# Fitting a nanobody to a helix-and-loop surface of a DNA methyltransferase

A site that mixes small hydrophobic groups with acidic side chains and exposed backbone poses a double problem: a binder must cover the nonpolar surface while finding partners for the polar groups it takes out of water. The target here, a DNA methyltransferase from Actinomycetota (possibly a single domain of it), presented such a site to a 123-residue nanobody. All structures and binding outcomes below were predicted computationally, and none was measured in an assay.

Target sequence: MRDPSVRDERVLAVVSLVPPGNLVSYGDIAELLGECGFSCTARQVARALSEFGSSVPWWRVVQSGGTLAEQVLARARESLAAEGVVTDGRRVDLKGRRWHPDLDEVRAALAGSGLL

Starting nanobody: EVQLVESGGGLVQPGGSLRLSCAASGFLFFIYYMSWVRQAPGKGLEWVAVINHDGSSIDYVDSVKGRFTISRDNAKKSLYLQMNSLRAEDTAVYYCARSRMSFRRGLGGFKVRGQGTLVTVSS

Predicted starting complex, target first:
């Protein structure tokens, strides 16, 4: 297994900020990092979570349109239910639960870990 | 910059106890496995213990099992080693090390370490 890059650490740091009961898409995480000045794609977010995401609330990060990936559905559903988030098949209410942080909050979190 | 700073070493009698601390900065501490390694006088490095990101998985070298306890506090970005029932052969410089994300026993993955703290176990 490779070591996390700085980009991987930035992705994980931002995902760790998503509150219980809130949701984001992979693209939302990439956009927040882009707003902080760090180039990042949704695919890179997905890779970071796939490889290193066990320590962060990865179940709060969903596909565009509110869809959960099939291979993680059972585990994600369990964690989401504990936070009061209802799943319907593979879908969750991304629109209703979307996390909208203050960009300064995101920057502060990155700075606190030496990632800014 | 990535920094690891060990403290808590000293002189202690056989059978005594010490608690080592390691303060981490400059990286996302809670995603990494962390390790203690040690180097006895005139000897090579020896891996002592490893702890995963949340403390749910821990392993030790056989010679310290039952006597040493590794722990971490992710909020304080700190790693600890409680050493009980100390023996003369535990005398070493102890290093805090950032491990690889995958679990590996031994010395192969700890390029990032602190300056060390000296533990001397002697009558």
């Amino acid at each position: 297994m490779r070591d996390p890059s700085v980009r991987d650490e930035r992705v994980l740091a931002v995902v760790s900020l998503v509150p219980p009961g809130n949701l984001v898409s992979y693209g939302d995480i990439a956009e927040l990092l882009g707003e902080c000045g760090f180039s990042c794609t949704a695919r890179q977010v997905a890779r970071a979570l796939s490889e290193f995401g066990s320590s962060v609330p990865w179940w709060r990060v969903v596909q565009s349109g509110g869809t959960l990936a099939e291979q993680v559905l059972a585990r994600a559903r369990e964690s989401l239910a504990a936070e009061g988030v209802v799943t319907d098949g593979r879908r969750v209410d991304l629109k209703g639960r979307r996390w909208h942080p203050d960009l300064d909050e995101v920057r502060a979190a990155l700075a606190g870990s030496g990632l800014l | 910059e990535v920094q690891l700073v060990e403290s808590g070493g000293g002189l202690v009698q056989p059978g005594g106890s010490l608690r080592l601390s390691c303060a981490a900065s400059g990286f996302l501490f809670f995603i990494y496995y962390m390790s203690w390694v040690r180097q006895a006088p005139g000897k090579g490095l020896e891996w002592v213990a490893v702890i995963n990101h949340d403390g749910s998985s821990i392993d030790y070298v056989d010679s310290v099992k039952g006597r040493f306890t590794i722990s971490r506090d992710n909020a304080k970005k700190s790693l600890y080693l409680q050493m009980n029932s100390l023996r003369a052969e535990d005398t070493a410089v102890y290093y805090c090390a950032r491990s690889r994300m995958s679990f590996r026993r031994g010395l192969g993955g700890f390029k990032v370490r602190g300056q060390g703290t000296l533990v001397t176990v002697s009558s």

Residues are numbered sequentially along each chain, not by an antibody scheme.

In the starting model, the binder's CDR1 loop supplied most of the interface. Its Leu28 lay against target Glu9, Leu12, Ala13 and Leu115, its Phe30 against target Ser16, Ser55 and Val56, and its Ile31 against target Pro4, Glu9 and Leu12. Binder Tyr32 touched target Pro4 and Glu9 and hydrogen-bonded to the latter, as did the backbone of binder Leu28. Binder Phe27 and target Ser113 were hydrogen-bonded through their backbones.

Elsewhere, His53 in CDR2 met target Ser55, Met101 in CDR3 met target Met1 and Phe52, and framework Lys77 bonded to the backbone of target Gly112. Every mutation was in the binder. Each mutant was made from, and compared with, the best design so far, called the working design.

## p.Leu28Arg, p.Ile31Leu and p.Met101Leu

When p.Leu28Arg, p.Ile31Leu and p.Met101Leu were put into the binder, predicted affinity fell. No reliable pose emerged. Arginine brought a charge to a position that had faced target Leu12, Ala13 and Leu115, a plausible mismatch, although the two conservative mutations could also have disturbed packing.

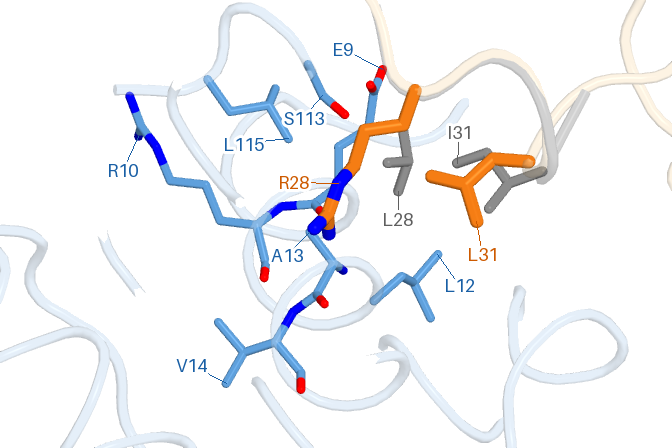
p.Leu28Arg and p.Ile31Leu overlaid on the earlier pose near target Glu9, Leu12 and Ala13, with old side chains gray, new ones orange and target residues blue. Each close-up shows one of several predicted models, with close polar atoms joined by dashes; the discussion ignores those that don't recur across predictions.

## p.Ile31His, p.Met101Phe and p.Ser102Ile

As for p.Ile31His, p.Met101Phe and p.Ser102Ile, the binder ended up with worse predicted binding. Its placement became uncertain. Histidine put a polar ring where isoleucine had covered target Pro4 and Leu12, and phenylalanine may have adapted less readily than methionine to target Met1 and Phe52. Binder Ser102 had only grazed target Met1.

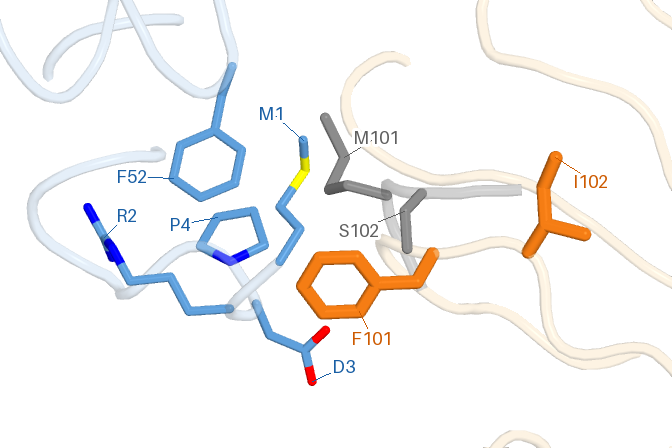
p.Met101Phe and p.Ser102Ile overlaid on the earlier pose, with target Met1, Pro4 and Phe52.

## p.Leu28Thr, p.His53Ala and p.Ser102Leu

Once p.Leu28Thr, p.His53Ala and p.Ser102Leu were introduced, the modelled interaction weakened. With no dependable structure, only the old contacts offered clues. Threonine had less hydrocarbon than leucine to lay against target Leu12 and Ala13, and alanine lacked the ring that had met target Ser55. Either loss might have mattered.

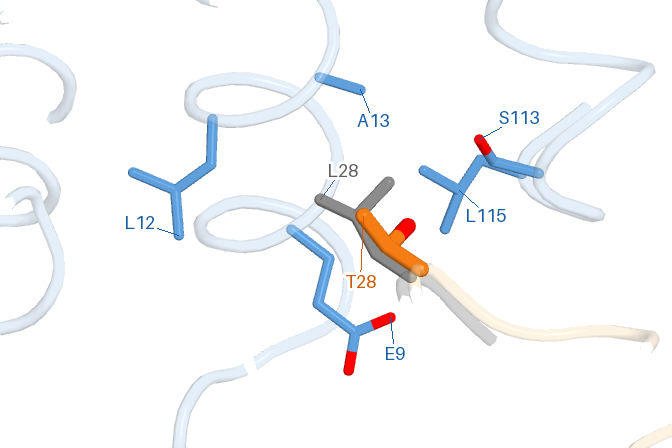
p.Leu28Thr beside target Glu9, Leu12, Ala13 and Leu115.

## p.Leu28Phe

Benchmarked against the working design, the p.Leu28Phe mutant ranked lower for predicted binding. It could not be placed with confidence. Because this lone mutation preserved hydrophobicity, it suggested that shape mattered: the helical surface at target Glu9, Leu12 and Ala13 apparently suited a branched leucine better than a broad, flat ring. The starting nanobody remained the working design.

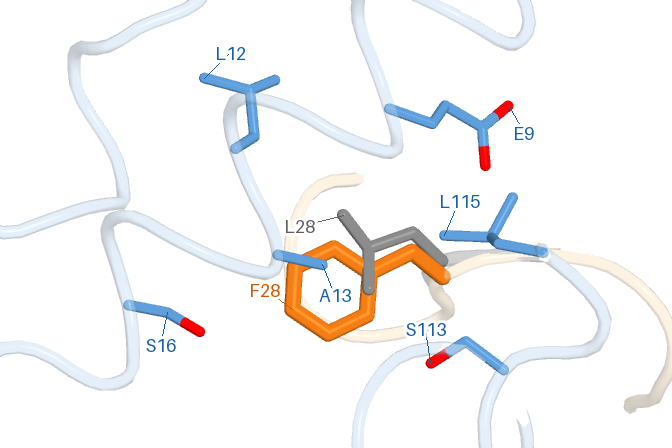
p.Leu28Phe beside target Glu9, Leu12, Ala13 and Ser16.

## p.Phe30Leu, p.His53Pro and p.Met101Ile

With p.Phe30Leu, p.His53Pro and p.Met101Ile, the binder was predicted to rank above the working design. Yet all three positions made less contact. Binder Leu30 only brushed target Ser16, Ser55 and Val56, Pro53 scarcely reached target Ser55, and Ile101 had no persistent partner. Binder Lys77 also lost its hydrogen bond to target Gly112.

In exchange, binder Arg100 settled against target Met1 and Asp3 and bonded to the backbone of target Arg2. More compact side chains may have let the loops seat differently, but no single mutation could be credited. All three were carried forward.

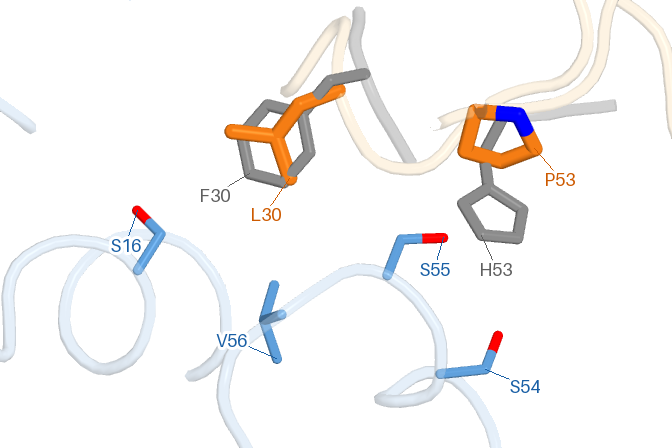
p.Phe30Leu and p.His53Pro with target Ser16, Ser55 and Val56.

## p.Arg104Ser and p.Gly106Asp

For the mutant carrying p.Arg104Ser and p.Gly106Asp, binding was expected to increase relative to the working design. Neither CDR3 position engaged the target steadily before or after, and binder Arg100 lost its bond to target Arg2, so the contacts did not explain the gain. A shift in net charge or loop conformation was possible. Both mutations were kept.

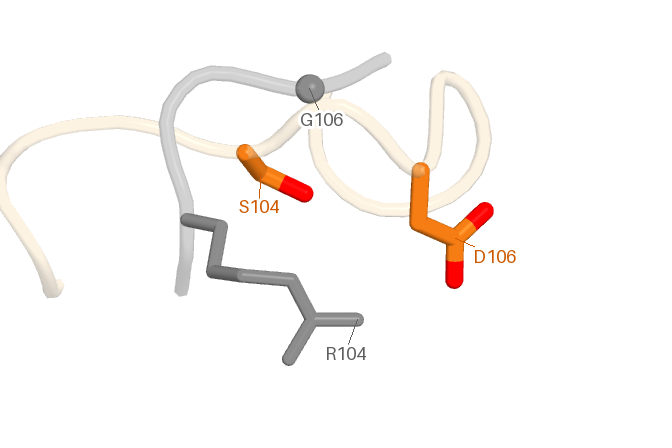
p.Arg104Ser and p.Gly106Asp, with the earlier binder overlaid on the mutant's pose and no target residue close enough to draw.

## p.Gly26Gln, p.Leu28Glu and p.Pro53Ser

When p.Gly26Gln, p.Leu28Glu and p.Pro53Ser were put into the binder, computed affinity fell steeply. No trustworthy pose remained. Glutamate at position 28 would have faced target Glu9, inviting repulsion while giving up nonpolar packing. Binder Gly26 had been hydrogen-bonded backbone to backbone with target Ser113, a geometry that an added side chain might have strained.

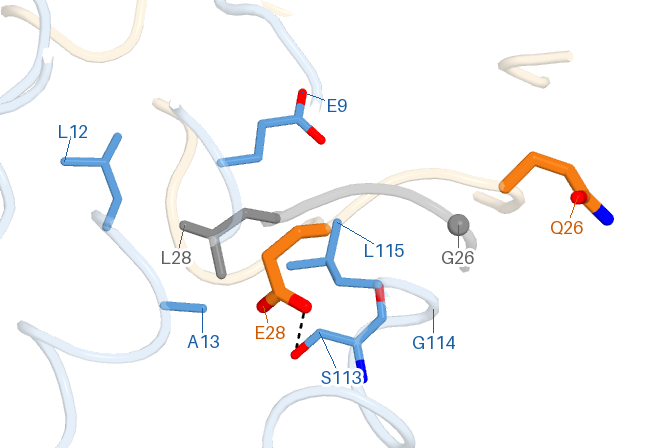
p.Leu28Glu and p.Gly26Gln with target Glu9, Leu12 and Ser113.

## p.Ser57Glu

As for p.Ser57Glu, the binder was predicted to bind about as well as before. This CDR2 position had no lasting target contact with either side chain, so the new carboxylate probably stayed in water. The mutation was not retained.

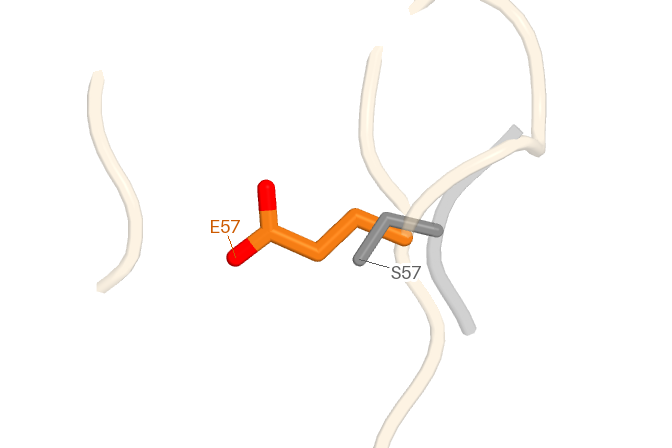
p.Ser57Glu, with no target residue near enough to show.

## p.Gly26Ser, p.Phe27Arg and p.Tyr32Asn

Once p.Gly26Ser, p.Phe27Arg and p.Tyr32Asn were introduced, the predicted interaction weakened sharply. The pose was left unresolved. Binder Gly26 and Phe27 had bonded to target Ser113 through the main chain, which substitution could have disturbed by reshaping the loop. Asparagine, though able to hydrogen-bond, was probably too short to replace tyrosine against target Pro4 and Glu9.

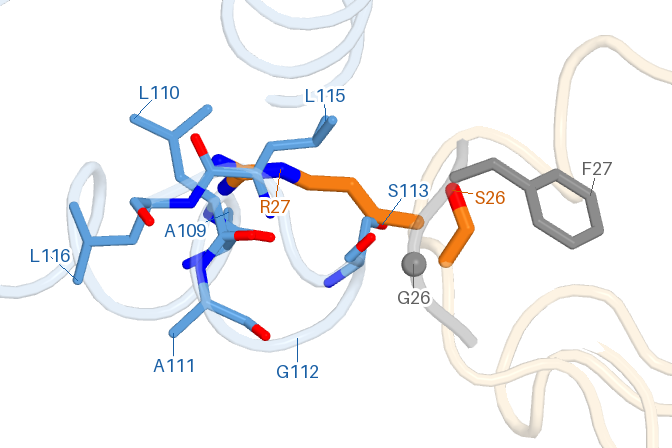
p.Phe27Arg and p.Gly26Ser overlaid on the earlier pose near target Gly112, Ser113 and Leu115.

## p.Leu30Ile and p.Ile31Val

Benchmarked against the working design, the mutant with p.Leu30Ile and p.Ile31Val ranked far lower for predicted binding. Despite the conservative chemistry, it had no well-defined pose. Isoleucine moved the branch point at position 30 next to the backbone, where branching restricts conformation, and valine shortened the side chain that had rested on target Pro4 and Leu12. This stretch of CDR1 seemed to need a precise fit.

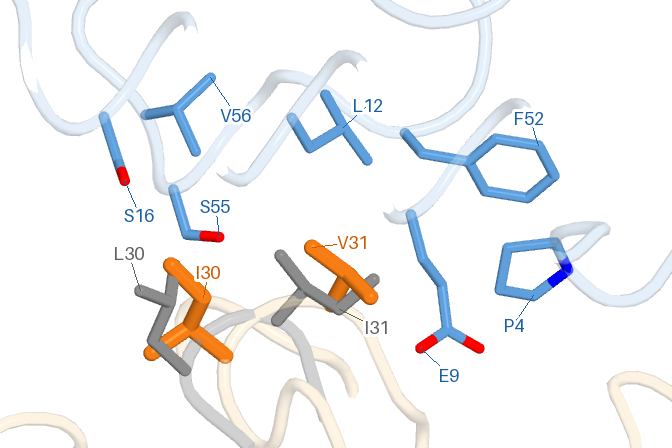
p.Ile31Val and p.Leu30Ile with target Pro4, Leu12, Ser16 and Val56.

## p.Leu30Val, p.Tyr32Val and p.Arg100Leu

With p.Leu30Val, p.Tyr32Val and p.Arg100Leu, the binder was predicted to rank far below the working design. Its orientation was uncertain. Valine could not reproduce the hydrogen bond from binder Tyr32 to target Glu9. Binder Arg100 had by then been bonded to the backbone of target Met1 and salt-bridged to target Asp3, but the effect of replacing it could not be separated from the CDR1 mutations.

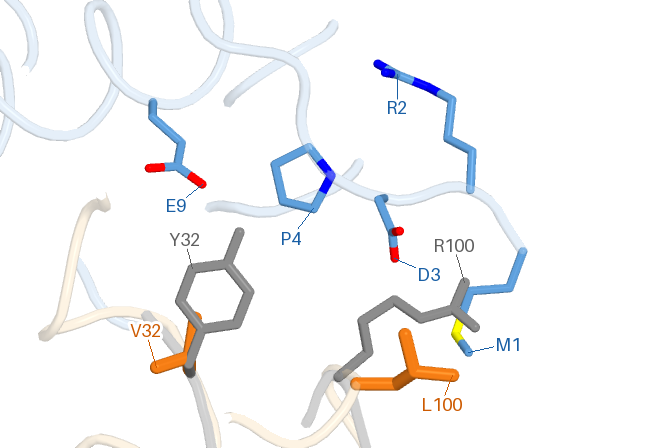
p.Arg100Leu and p.Tyr32Val overlaid on the earlier pose, with target Met1, Asp3, Pro4 and Glu9.

## p.Phe27Lys and p.Arg100Lys

For the mutant carrying p.Phe27Lys and p.Arg100Lys, binding was expected to decrease greatly. No credible pose was found, although lysine preserved the charge that had paired with target Asp3. An aromatic residue early in CDR1 often braces the loop against the body of the domain, so losing binder Phe27 may have displaced the backbone that met target Ser113.

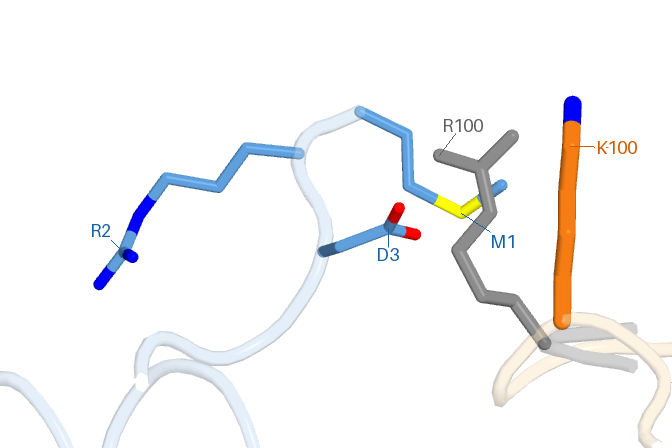
p.Arg100Lys overlaid on the earlier pose beside target Met1, Arg2 and Asp3.

## p.Gly26Asn, p.Leu30Thr and p.Tyr32Ile

When p.Gly26Asn, p.Leu30Thr and p.Tyr32Ile were put into the binder, predicted affinity dropped by a wide margin. The complex could not be modelled reliably. Isoleucine had no hydroxyl to offer target Glu9, threonine added polarity and branching near target Val56, and asparagine replaced the flexible glycine at target Ser113. Any of these could have contributed.

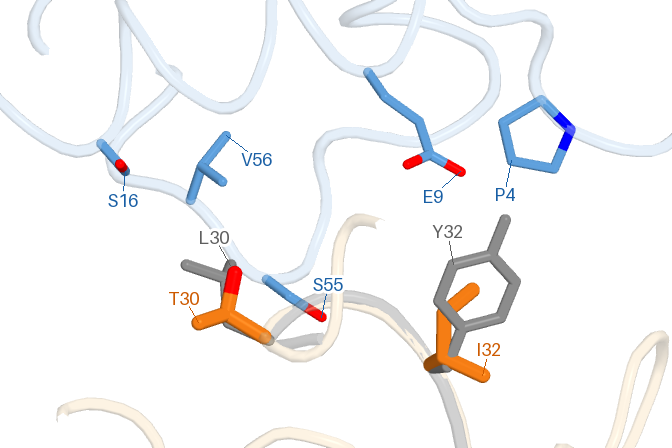
p.Tyr32Ile and p.Leu30Thr overlaid on the earlier pose, with target Pro4, Glu9, Ser16 and Val56.

## p.Gly108Ser

As for p.Gly108Ser, the binder ended up with about the same computed binding. Neither residue at this CDR3 position held a target contact. Binder Tyr32 ceased to rest on target Pro4, which suggested that this part of its packing was dispensable. The working design kept its glycine.

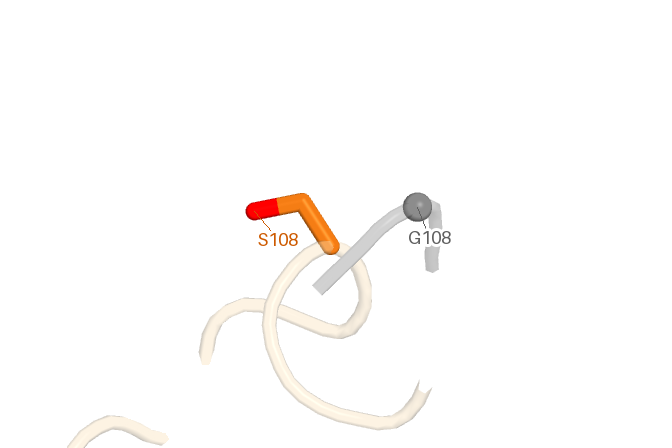
p.Gly108Ser, with no target residue within drawing distance.

## p.Leu30Val and p.Ile31Met

Once p.Leu30Val and p.Ile31Met were introduced, the modelled interaction weakened severely. No settled pose resulted. Valine shortened a side chain that had only just reached target Ser16, Ser55 and Val56, while flexible methionine replaced compact isoleucine at target Pro4 and Leu12. Again, hydrophobicity alone appeared insufficient.

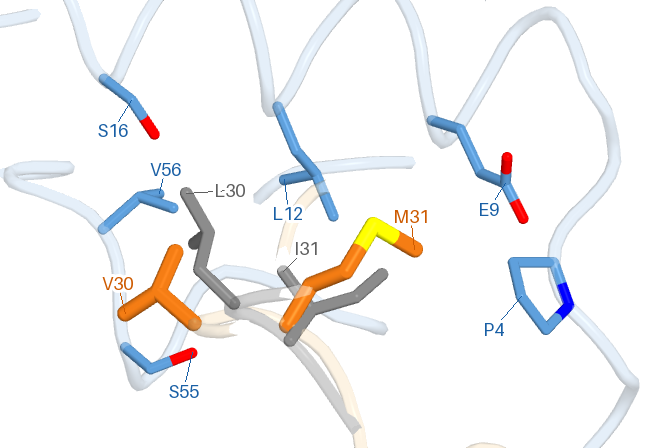
p.Ile31Met and p.Leu30Val with target Pro4, Leu12, Ser55 and Val56.

## p.Phe27Arg, p.Ile31Trp and p.Arg100Gln

Benchmarked against the working design, the mutant with p.Phe27Arg, p.Ile31Trp and p.Arg100Gln ranked much lower for predicted binding. Its contacts could not be assigned with confidence. The bulky indole may have crowded target Leu12, and arginine may have unsettled CDR1 beside target Ser113. Glutamine also removed the charge facing target Asp3, with unknown effect.

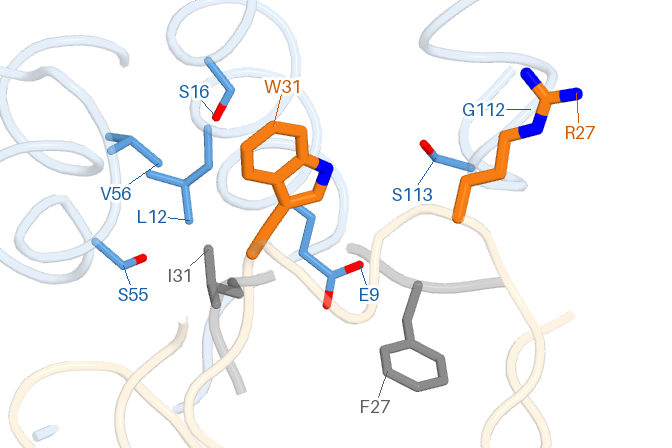
p.Ile31Trp and p.Phe27Arg with target Glu9, Leu12, Gly112 and Ser113.

## p.Leu28Val, p.Tyr32Leu and p.Arg100Pro

With p.Leu28Val, p.Tyr32Leu and p.Arg100Pro, the binder was predicted to fall far below the working design. It lacked a convincing pose. Valine offered less reach toward target Leu12 and Ala13, the leucine side chain could not hydrogen-bond to target Glu9, and proline constrained the CDR3 backbone. The loss could not be traced to any one of them.

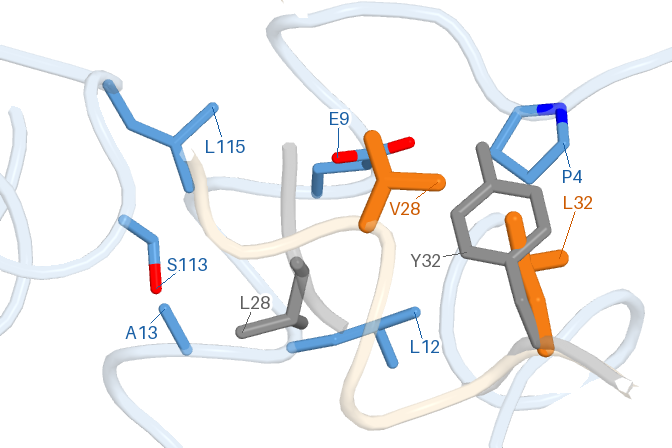
p.Leu28Val and p.Tyr32Leu overlaid on the earlier pose, with target Pro4, Glu9, Leu12 and Ala13.

## p.Arg100Gly

For the p.Arg100Gly mutant, binding was expected to increase relative to the working design. Glycine gave up both the hydrogen bond to target Met1 and the salt bridge to target Asp3, and made no stable contact of its own, so the contacts at this position did not account for the gain.

An exposed salt bridge often barely repays the cost of desolvating and ordering its partners. Glycine may also have freed CDR3 to bring neighbouring Ile101 onto the target. The earlier replacements of binder Arg100 lacked this flexibility, and all had come with CDR1 mutations. The glycine was kept.

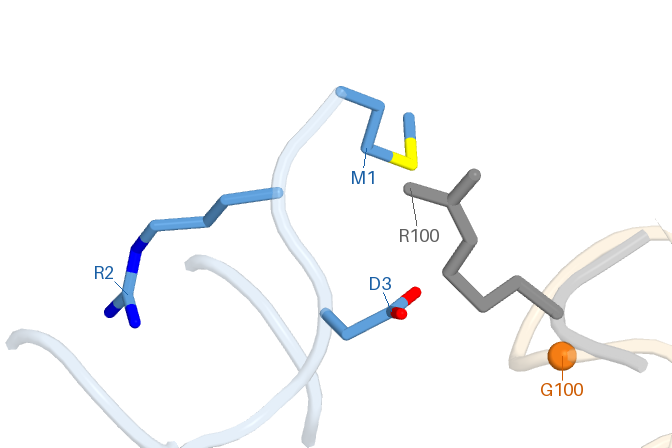
p.Arg100Gly beside target Met1, Arg2 and Asp3.

## The resulting design

The best design combined p.Phe30Leu, p.His53Pro, p.Arg100Gly, p.Met101Ile, p.Arg104Ser and p.Gly106Asp. It ranked far above the starting nanobody for predicted binding, and its interface was modelled with confidence.

Final sequence: EVQLVESGGGLVQPGGSLRLSCAASGFLFLIYYMSWVRQAPGKGLEWVAVINPDGSSIDYVDSVKGRFTISRDNAKKSLYLQMNSLRAEDTAVYYCARSGISFSRDLGGFKVRGQGTLVTVSS

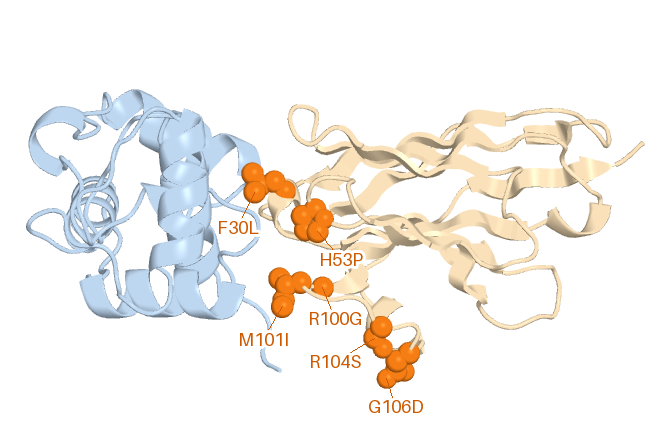
The whole final complex, with the target pale blue, the binder pale orange and side chains that differ from the start as orange spheres.

## What the target asked of a binder

The predictions favored a closely fitted CDR1 on the target helix bearing Glu9, Leu12 and Ala13. Binder Leu28 covered these residues, and binder Ile31 added branched hydrocarbon at target Leu12. Binder Tyr32 and the Leu28 backbone hydrogen-bonded to target Glu9, while the backbone of binder Phe27 held target Ser113.

Around this core, the models favored compact nonpolar side chains on the binder: leucine at position 30, Pro53 on target Ser55, and Ile101 on target Met1, Pro4 and Phe52. Framework Lys77 rested on target Gly112. In CDR3, glycine was preferred to a salt-bridging arginine at position 100, and Ser104 and Asp106 helped as a pair without steady contact.

The predictions argued against replacing binder Leu28 with an aromatic ring. Less certainly, because the mutations came in groups, they disfavored charged or shorter residues there, branching next to the backbone at position 30, and replacement of binder Gly26, Phe27, Ile31 or Tyr32. On this surface they favored matching the shape of each CDR1 side chain as well as its hydrophobicity.